# Shaping a nanobody for a phasin domain protein

An aspartate on one of the target's helices meets three residues from two loops of the starting nanobody. The target is a phasin domain-containing protein from Methylocystaceae, and around this aspartate it presents further acidic side chains mixed with methionines and leucines. All structures and outcomes here are computed rather than measured, so real binding may differ.

Target sequence: MNPNISGFPMTADAQFATLDQVDGNRAPNPFSSTKPLVSPVSGLANDYLNLFNELVMMLEQLPHMPELIDDLLVWRPVTYKEYFERSQLPGRHSALAAYDRVSPDFKRRFEAYVAELDTIAVAAVASVRLQYRTGSPQNIDRLAGTCARAGEKMRAILNKASRLVNYARLSDD

Starting nanobody: EVQLVESGGGVVQPGGSLRLSCVASRITDEISAAAWYRQTPGNQRDWLATIFSNGNIMYADSVKGRFTVSRDNAKNTVYLQMNSLRPEDTALYYCRDIAAFYWGQGTLVTVSS

Modelled complex:
């Protein structure tokens, strides 16, 4: 396992070897547990960050695939609680309950990262929308610069947010 | 908000193939851009591929060359064709419309000899 923003321990291979050798002490469907959704060290669910990861992917590719513009412009901010309230993910109710119990230091730091991400994302989408609305496709370099800067900033923050969620790291180191 | 439903999971031997489907639950909903993810026990949900509204596709390096995404707009369906399956591909597979915040229940793929 070598995830870009995740630091969870070893891969599905260990778990799948266990699945291949089903015994009477384990459930046939190990994916029914709520533990994988919520990190046991932070009480937060990293799945929420996928909203930002998807935007970063679009920002990074937009200069090479301008036709992505319509998909990018539908992105909008969603709060952590709204995300799980509207989700059908197994364990969503546990994630909501756990959020109410997250330590004040973790919650404050996590919400600060989310606020930074929201600020950058909203500004980036607005800038792209304006450039598209003006009908000035000759500003490709400006568009590419906007997307690259926003994507780089968001990816750095996403790395920090993921470390907070997965490893309970309050330090920016 | 578009809700997508995954199906087509099952048990397959290593080296085998399987095709997953992702369909809008309401016939009147149009899929804008759909992303495929998978999740193994104890791990985060990993991104696999995204097919955008114009048909362009991005793949994660881990599945490039083995997995193919396609869409059939007449059937309002997105597919994930998985070839050369390996035991490490065993996971719960999800699809999601990027314009919606919905995650379904997923479909289980088991690759075992």
């Amino acid at each position: 396992m070598n995830p870009n923003i995740s630091g969870f321990p070893m891969t599905a291979d260990a778990q799948f070897a266990t699945l291949d050798q089903v015994d009477g002490n384990r459930a046939p469907n190990p994916f029914s547990s709520t533990k994988p959704l919520v990190s046991p060290v932070s009480g937060l669910a990293n799945d929420y960050l996928n909203l930002f990861n998807e935007l970063v992917m679009m920002l990074e590719q937009l200069p090479h695939m301008p036709e992505l513009i319509d998909d990018l412009l539908v992105w909008r901010p969603v709060t952590y609680k709204e995300y799980f309230e509207r989700s059908q993910l197994p364990g969503r109710h546990s994630a909501l309950a756990a959020y109410d119990r997250v330590s004040p230091d973790f919650k404050r730091r996590f919400e600060a990262y989310v606020a930074e991400l929201d600020t950058i994302a909203v500004a980036a989408v607005a800038s792209v929308r304006l450039q598209y609305r003006t009908g000035s496709p000759q500003n490709i370099d400006r568009l590419a610069g906007t997307c690259a800067r926003a994507g780089e900033k968001m990816r750095a923050i996403l790395n920090k947010a993921s470390r907070l969620v997965n490893y309970a790291r309050l330090s920016d180191d | 908000e578009v809700q997508l439903v995954e199906s087509g999971g099952g048990v397959v031997q290593p080296g085998g193939s399987l095709r997953l489907s992702c369909v809008a639950s309401r016939i009147t909903d149009e899929i804008s851009a759909a992303a495929w993810y998978r999740q193994t026990p104890g791990n985060q949900r990993d991104w696999l591929a995204t097919i955008f509204s114009n048909g362009n596709i991005m793949y994660a390096d881990s599945v490039k060359g083995r997995f193919t995404v396609s869409r059939d707009n007449a059937k309002n369906t997105v597919y994930l064709q998985m070839n050369s399956l390996r035991p490490e591909d065993t996971a719960l597979y999800y699809c999601r419309d990027i314009a919606a915040f919905y995650w379904g229940q997923g479909t289980l793929v088991t690759v075992s000899s």

Numbering runs sequentially along each chain, with no antibody scheme, making that aspartate target D71. Mutations always belong to the binder, and target residues are marked as such.

## CDR2 and CDR3 against the helices

Problem: Does N56V+F101P leave the target bound more firmly, in the prediction, than the starting design does?

Solution: Yes, modelled binding is firmer. In CDR2, V56 keeps the asparagine's contact with target M65, plausibly a better match for a nonpolar side chain. In CDR3, P101 still rests against target L51 and V78 but gives up the phenylalanine's contacts with target R76 and R86. The pose shifts, and neither mutation can be credited alone. Both carry forward.

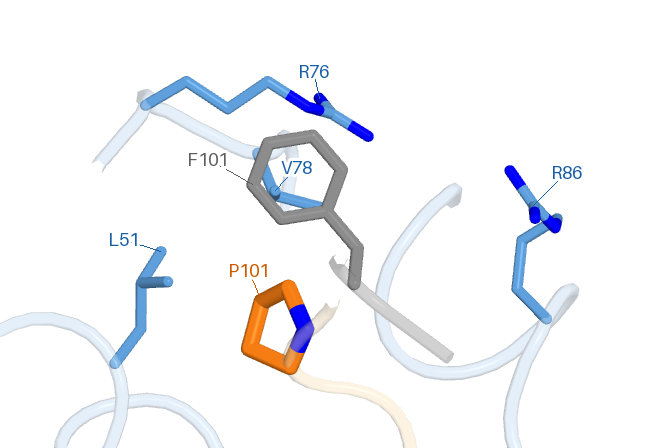
F101P beside target L51, R76, V78 and R86, with the old side chain gray, the new one orange and target residues blue. Here and below, any dashes link polar atoms that lie close in one sampled model; the text follows the consensus of the predictions, so the two can differ.

Problem: Can you tell me if A35G+T50E+Y59L+I98Y compromises predicted binding?

Solution: Yes, severely, and no reliable pose is predicted. Beforehand, A35 in CDR1 grazes target E54, T50 grazes target M57, I98 brushes target E54, M58 and W75, and Y59 has no steady partner. Added bulk and negative charge may fit poorly against this acidic helix.

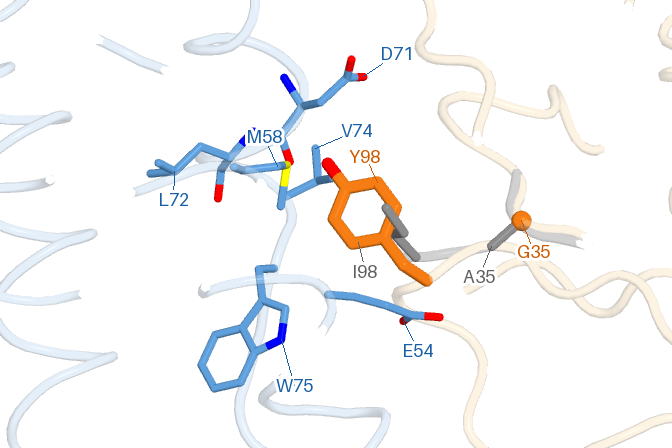
I98Y and A35G overlaid on the earlier pose, near target E54, M58 and W75.

Problem: Should T50S+S53T+R96E+P101L be avoided?

Solution: Yes, predicted binding drops sharply, and the binder's placement becomes uncertain. R96E replaces a salt bridge to target E54 with a like charge, a plausible cause. However, the candidate also alters S53, which hydrogen-bonds to target D71, along with P101 against target L51 and V78, and T50 beside target M57.

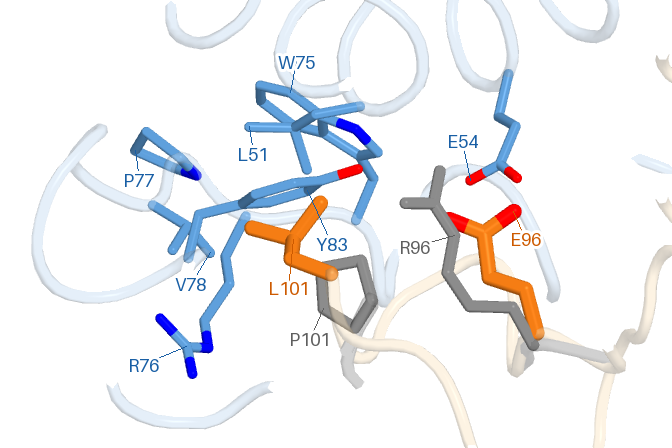
P101L and R96E overlaid on the earlier pose, near target L51, E54 and V78.

Problem: True or false: N54I+V56F+Y59S+R96N strengthens predicted binding?

Solution: False; it is predicted to be far weaker, with no dependable pose. In the best design so far, N54 leans on target E67 and V56 on target M65, while Y59 makes no lasting contact. Neutral N96 cannot replace the salt bridge to target E54, though the bulkier, greasier CDR2 may share the blame.

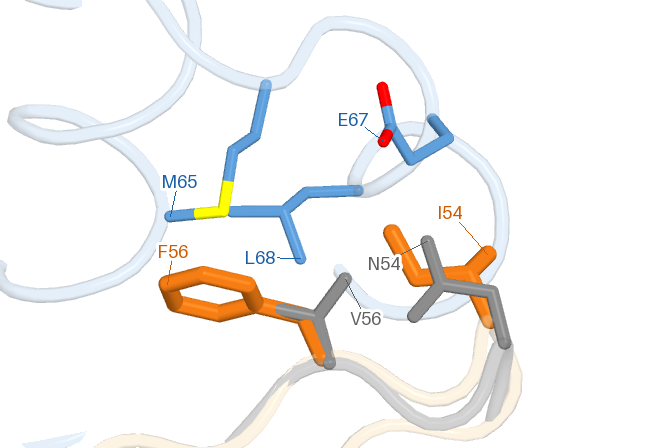
V56F and N54I overlaid on the earlier pose, near target M65, E67 and L68.

## The CDR3 contacts

Problem: Is the Y102R variant a stronger predicted binder than the best design so far?

Solution: No, it is computed to be much weaker. Y102 hydrogen-bonds to target R76 and E82 and lies against target E82, Y83 and R86. With arginine, no convincing complex emerges, suggesting that this patch of mixed charges suits the tyrosine's ring and hydroxyl.

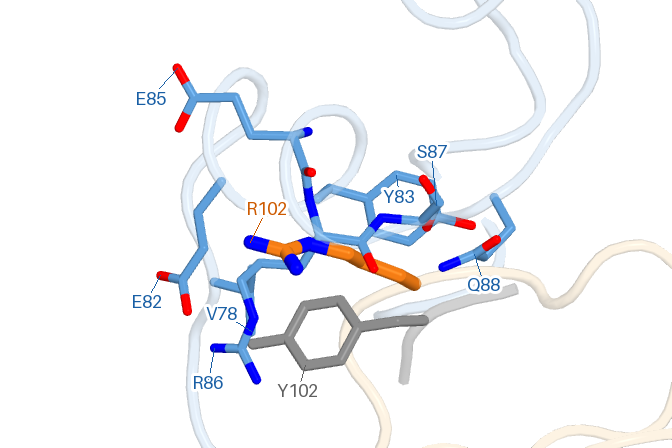
Y102R overlaid on the earlier pose, near target E82, Y83 and R86.

Problem: Briefly: I98P and predicted binding?

Solution: It greatly impairs modelled binding and leaves the pose unresolved. I98 only brushes target E54, M58 and W75, so its contacts do not explain the loss. Proline restricts the backbone and removes an amide hydrogen, which may distort CDR3.

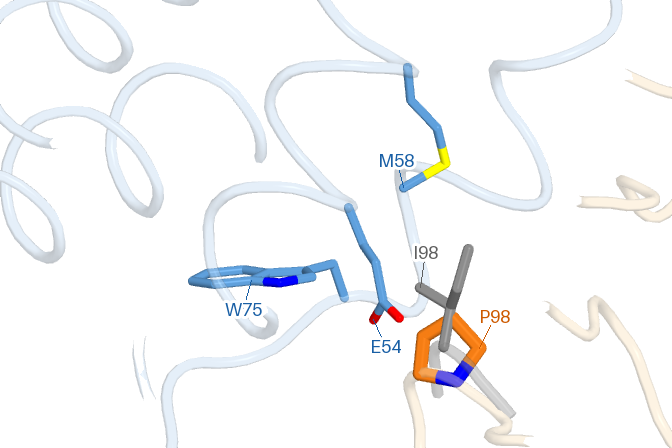
I98P overlaid on the earlier pose, near target E54, M58 and W75.

Problem: I'm curious: is Y102D expected to hold the target more firmly than the best design so far does?

Solution: No, far less firmly in the prediction, with no trustworthy pose. Aspartate is probably too short to reproduce the tyrosine's contacts with target R76, E82, Y83 and R86. Since both charges fare badly, losing the tyrosine seems to matter more than which charge replaces it.

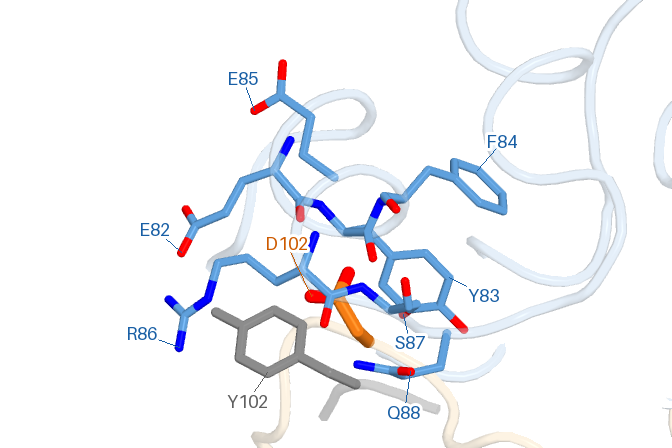
Y102D overlaid on the earlier pose, near target E82, Y83 and R86.

Problem: Does R96Y compromise predicted binding?

Solution: Yes, expected binding is badly compromised, and the binder finds no clear position. Tyrosine cannot form the arginine's salt bridge with target E54. This single mutation shows that R96 matters in itself, most likely through its positive charge, which also fits the candidates containing R96E and R96N.

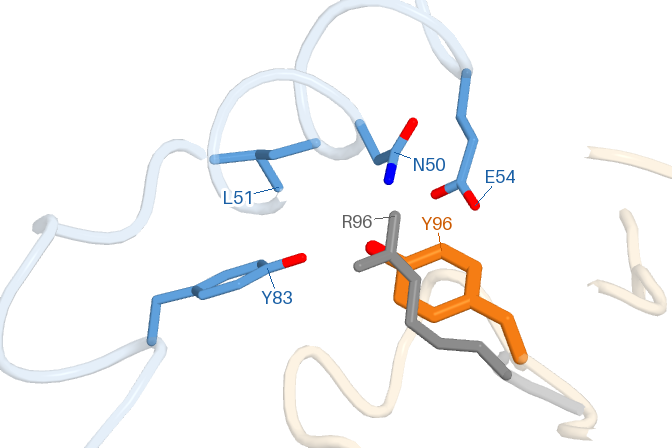
R96Y overlaid on the earlier pose, near target N50, L51, E54 and Y83.

## CDR2 and its neighboring loops

Problem: Should S53N+V56I+Y59I+P101R be avoided?

Solution: Yes, computed binding falls steeply, leaving no reliable pose. P101R puts a long, charged side chain where proline meets nonpolar target L51 and V78, and S53N may upset hydrogen bonding to target D71. Their effects cannot be separated from those of V56I, beside target M65, or Y59I, at a position without steady contact.

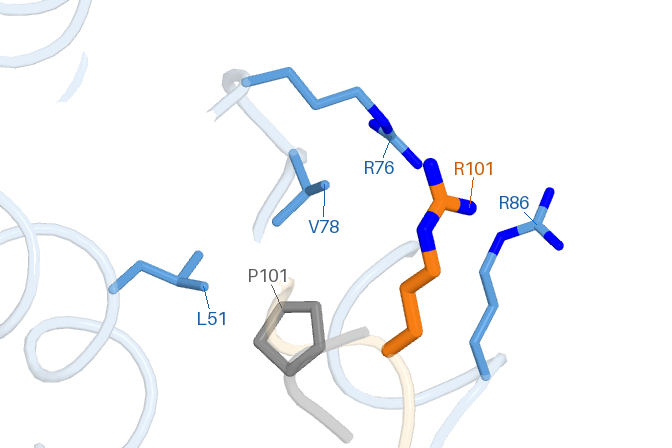
P101R with target L51, R76, V78 and R86.

Problem: True or false: S32T+F52M+P101V+Y102F strengthens predicted binding?

Solution: False; modelled binding gets much weaker and the pose is uncertain. F52M removes the ring lying on target M58, L68 and D71, and Y102F removes a hydroxyl where tyrosine hydrogen-bonds to target R76 and E82. Either loss could matter, as could changing S32 near target D71 or P101 against target L51 and V78.

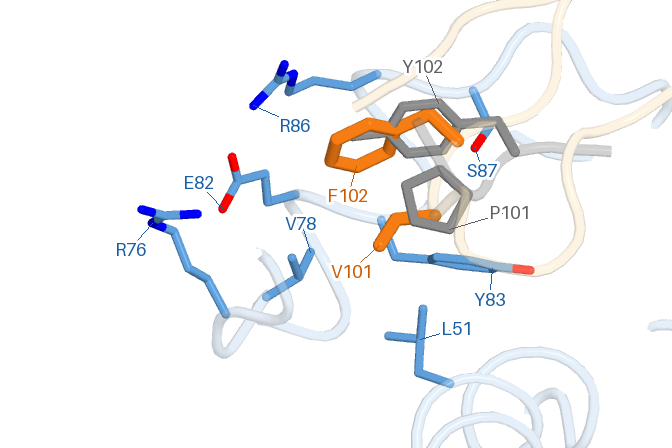
Y102F and P101V with target L51, R76, V78, E82 and R86.

Problem: Is the N54K variant a stronger predicted binder than the best design so far?

Solution: Yes, it is predicted to be far stronger. Binder N54 simply rests against target E67, whereas K54 forms a salt bridge with target D70 as the pose shifts. Lysine's reach and positive charge appear well suited to this acidic helix. N54K carries forward.

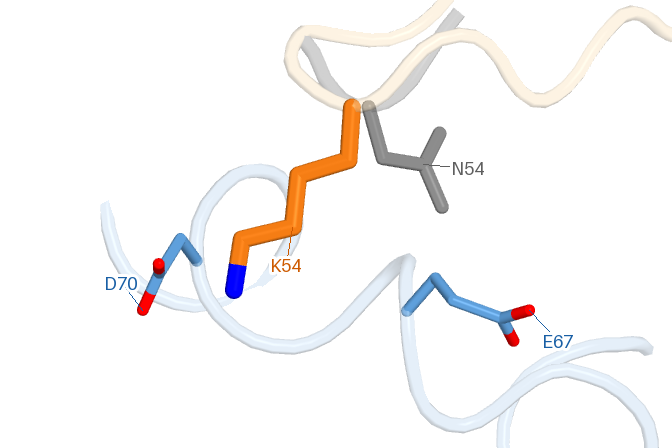
N54K with target E67 and D70.

Problem: Briefly: S32T+F52W+I98E+P101E and predicted binding?

Solution: Expected binding is heavily impaired, with no settled pose. One glutamate replaces I98 beside target E54 and M58, risking repulsion, and another replaces P101 against nonpolar target L51 and V78. Tryptophan may also crowd the place F52 occupies on target M58, L68 and D71. S32 has only a glancing contact with target D71 to lose.

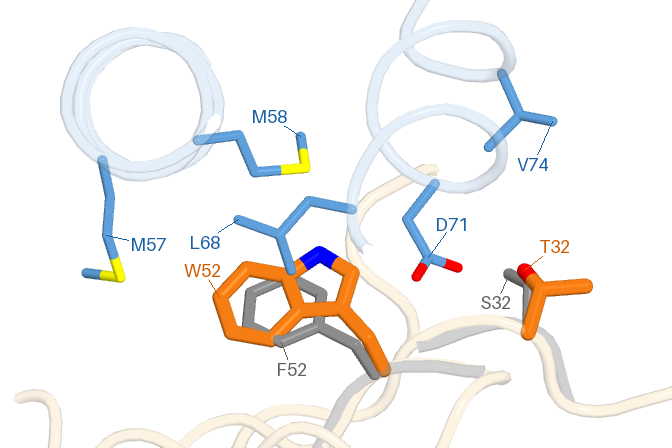
F52W and S32T overlaid on the earlier pose, near target M58, L68 and D71.

## CDR1 and CDR3 around target D71 and V74

Problem: Would S32E+A33L+V56L+A99M be expected to hold the target more firmly than the best design so far?

Solution: No, the predicted hold is much looser. L33 still meets target D71 and M99 still meets target V74, but the pose shifts. L56 keeps target M65 and L68 while losing target E67, E32 loses a faint contact with target D71, and framework W103 leaves target S87. These modest changes do not clearly explain so large a drop.

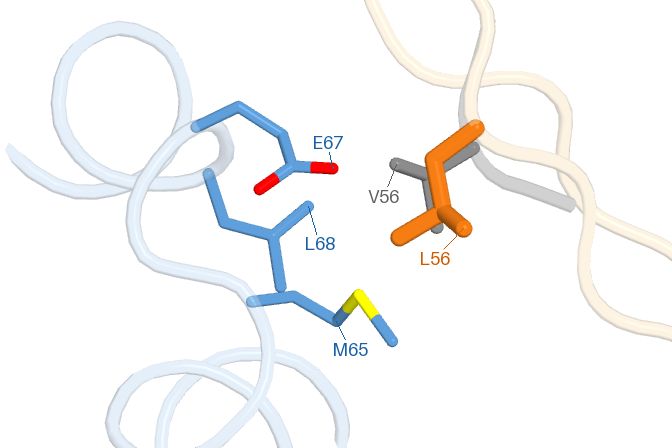
V56L with target M65, E67 and L68.

Problem: Can you tell me if A99R compromises predicted binding?

Solution: No, modelled binding stays about the same. Although the pose shifts, arginine touches target V74 just as alanine does and gains no salt bridge. The best design so far is unchanged.

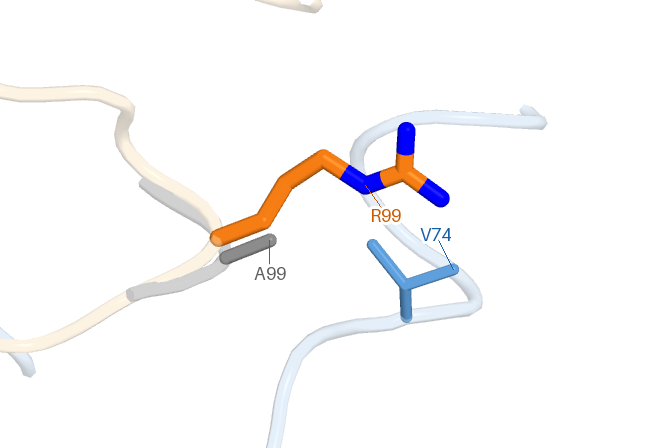
A99R with target V74.

Problem: Should D29Y+A33S+A99R+A100G be avoided?

Solution: No, it boosts predicted binding. S33 turns the alanine's simple contact with target D71 into a hydrogen bond. R99 keeps target V74, forms a salt bridge with target D71 and hydrogen-bonds to the backbone of target D70. Positions 29 and 100 have no steady contacts before or after. In the shifted pose, K54 gains target E67, while V56 loses target L68 and P101 loses target V78.

Because A99R alone is neutral, the gain needs at least one of the other mutations, which perhaps help position the arginine. All four carry forward.

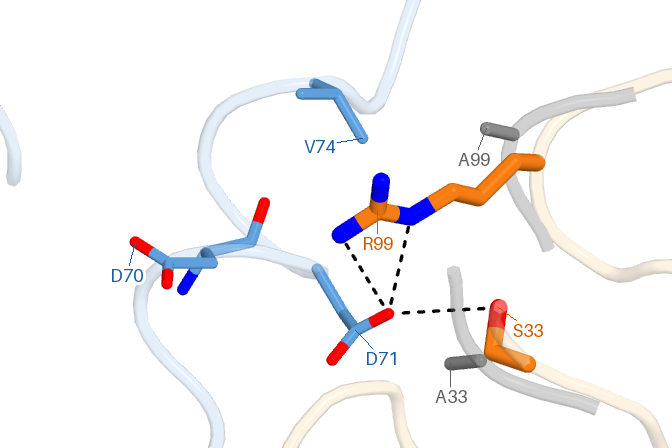
A99R and A33S with target D70, D71 and V74.

## The methionine-rich patch

Problem: True or false: S53A+M58D+I98K+Y102E strengthens predicted binding?

Solution: False; computed binding gets far weaker, despite new salt bridges from K98 to target E54 and from E102 to target R86. A53 loses the serine's side-chain hydrogen bond to target D71. D58 trades packing against target M57, Q61 and M65 for a hydrogen bond to that glutamine. The pose shifts, and framework Y37 and Q44 lose contacts too. Together, these losses apparently outweigh the new charge pairs.

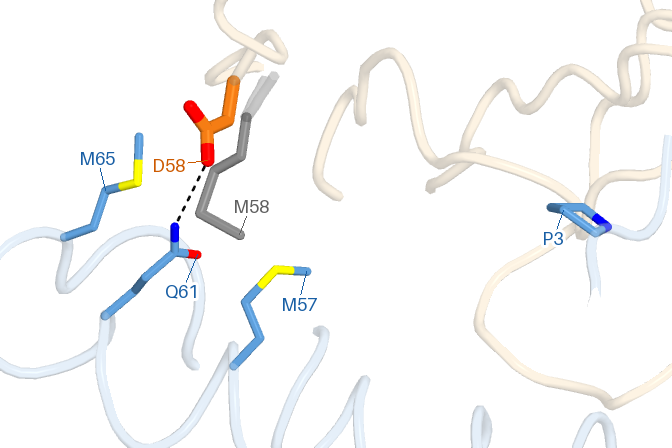
Binder M58D with target M57, Q61 and M65.

Problem: Is the F52N variant a stronger predicted binder than the best design so far?

Solution: No, it is modelled as much weaker. The ring's packing against target M58, L68 and D71 gives way to hydrogen bonds with target D71 and the backbone of target E67. The pose moves, and S53 loses its bonds to target D71. F52 probably both covers the nonpolar patch and holds its neighbor in place.

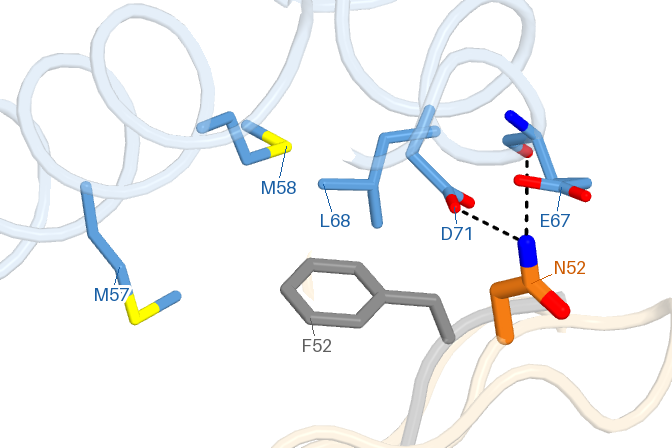
F52N with target M58, E67, L68 and D71.

Problem: Briefly: M58I and predicted binding?

Solution: Essentially no effect is predicted. Isoleucine meets target M57, Q61 and M65 as the binder's methionine does, suggesting that another nonpolar side chain of similar size serves equally well. The mutation is not carried forward.

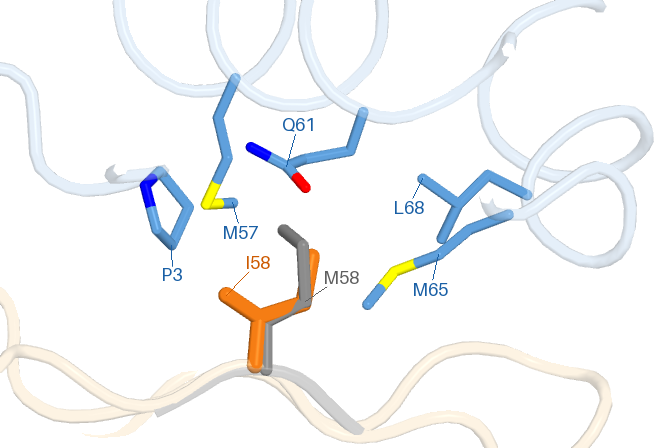
Binder M58I with target M57, Q61 and M65.

## The whole interface

The best design overall carries D29Y+A33S+N54K+N56V+A99R+A100G+F101P. It is predicted to bind far better than the starting nanobody, with a confidently modelled interface.

Final nanobody: EVQLVESGGGVVQPGGSLRLSCVASRITYEISSAAWYRQTPGNQRDWLATIFSKGVIMYADSVKGRFTVSRDNAKNTVYLQMNSLRPEDTALYYCRDIRGPYWGQGTLVTVSS

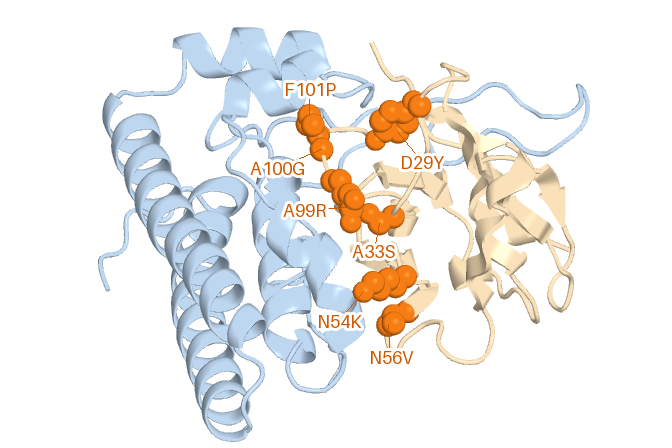
The final complex, with the target pale blue, the binder pale orange and side chains that differ from the start as orange spheres.

The predictions favor long, positive side chains that reach the target's acidic residues: R96 for target E54, K54 for target D70 and R99 for target D71. Single mutations support the first two, while R99 appears in an improvement only alongside other changes. The small hydroxyl side chains of S33 and S53 add hydrogen bonds to target D71.

They also favor keeping phenylalanine at binder position 52, against target M58 and L68, and tyrosine at 102, beside target R86. Moderately sized nonpolar residues suit binder positions 56, 58 and 98, and proline is accommodated at 101. The unchanged framework contributes contacts as well, including Y37 with target E54, R45 with target D47 and W103 with target Y83 and L89.

The predictions argue against replacing binder F52, R96 or Y102, and against proline at 98. Acidic residues facing target E54 and charges on the nonpolar patches also look unfavorable, though that evidence comes from combined mutations. A new hydrogen bond or salt bridge is not expected to be enough if it costs established packing.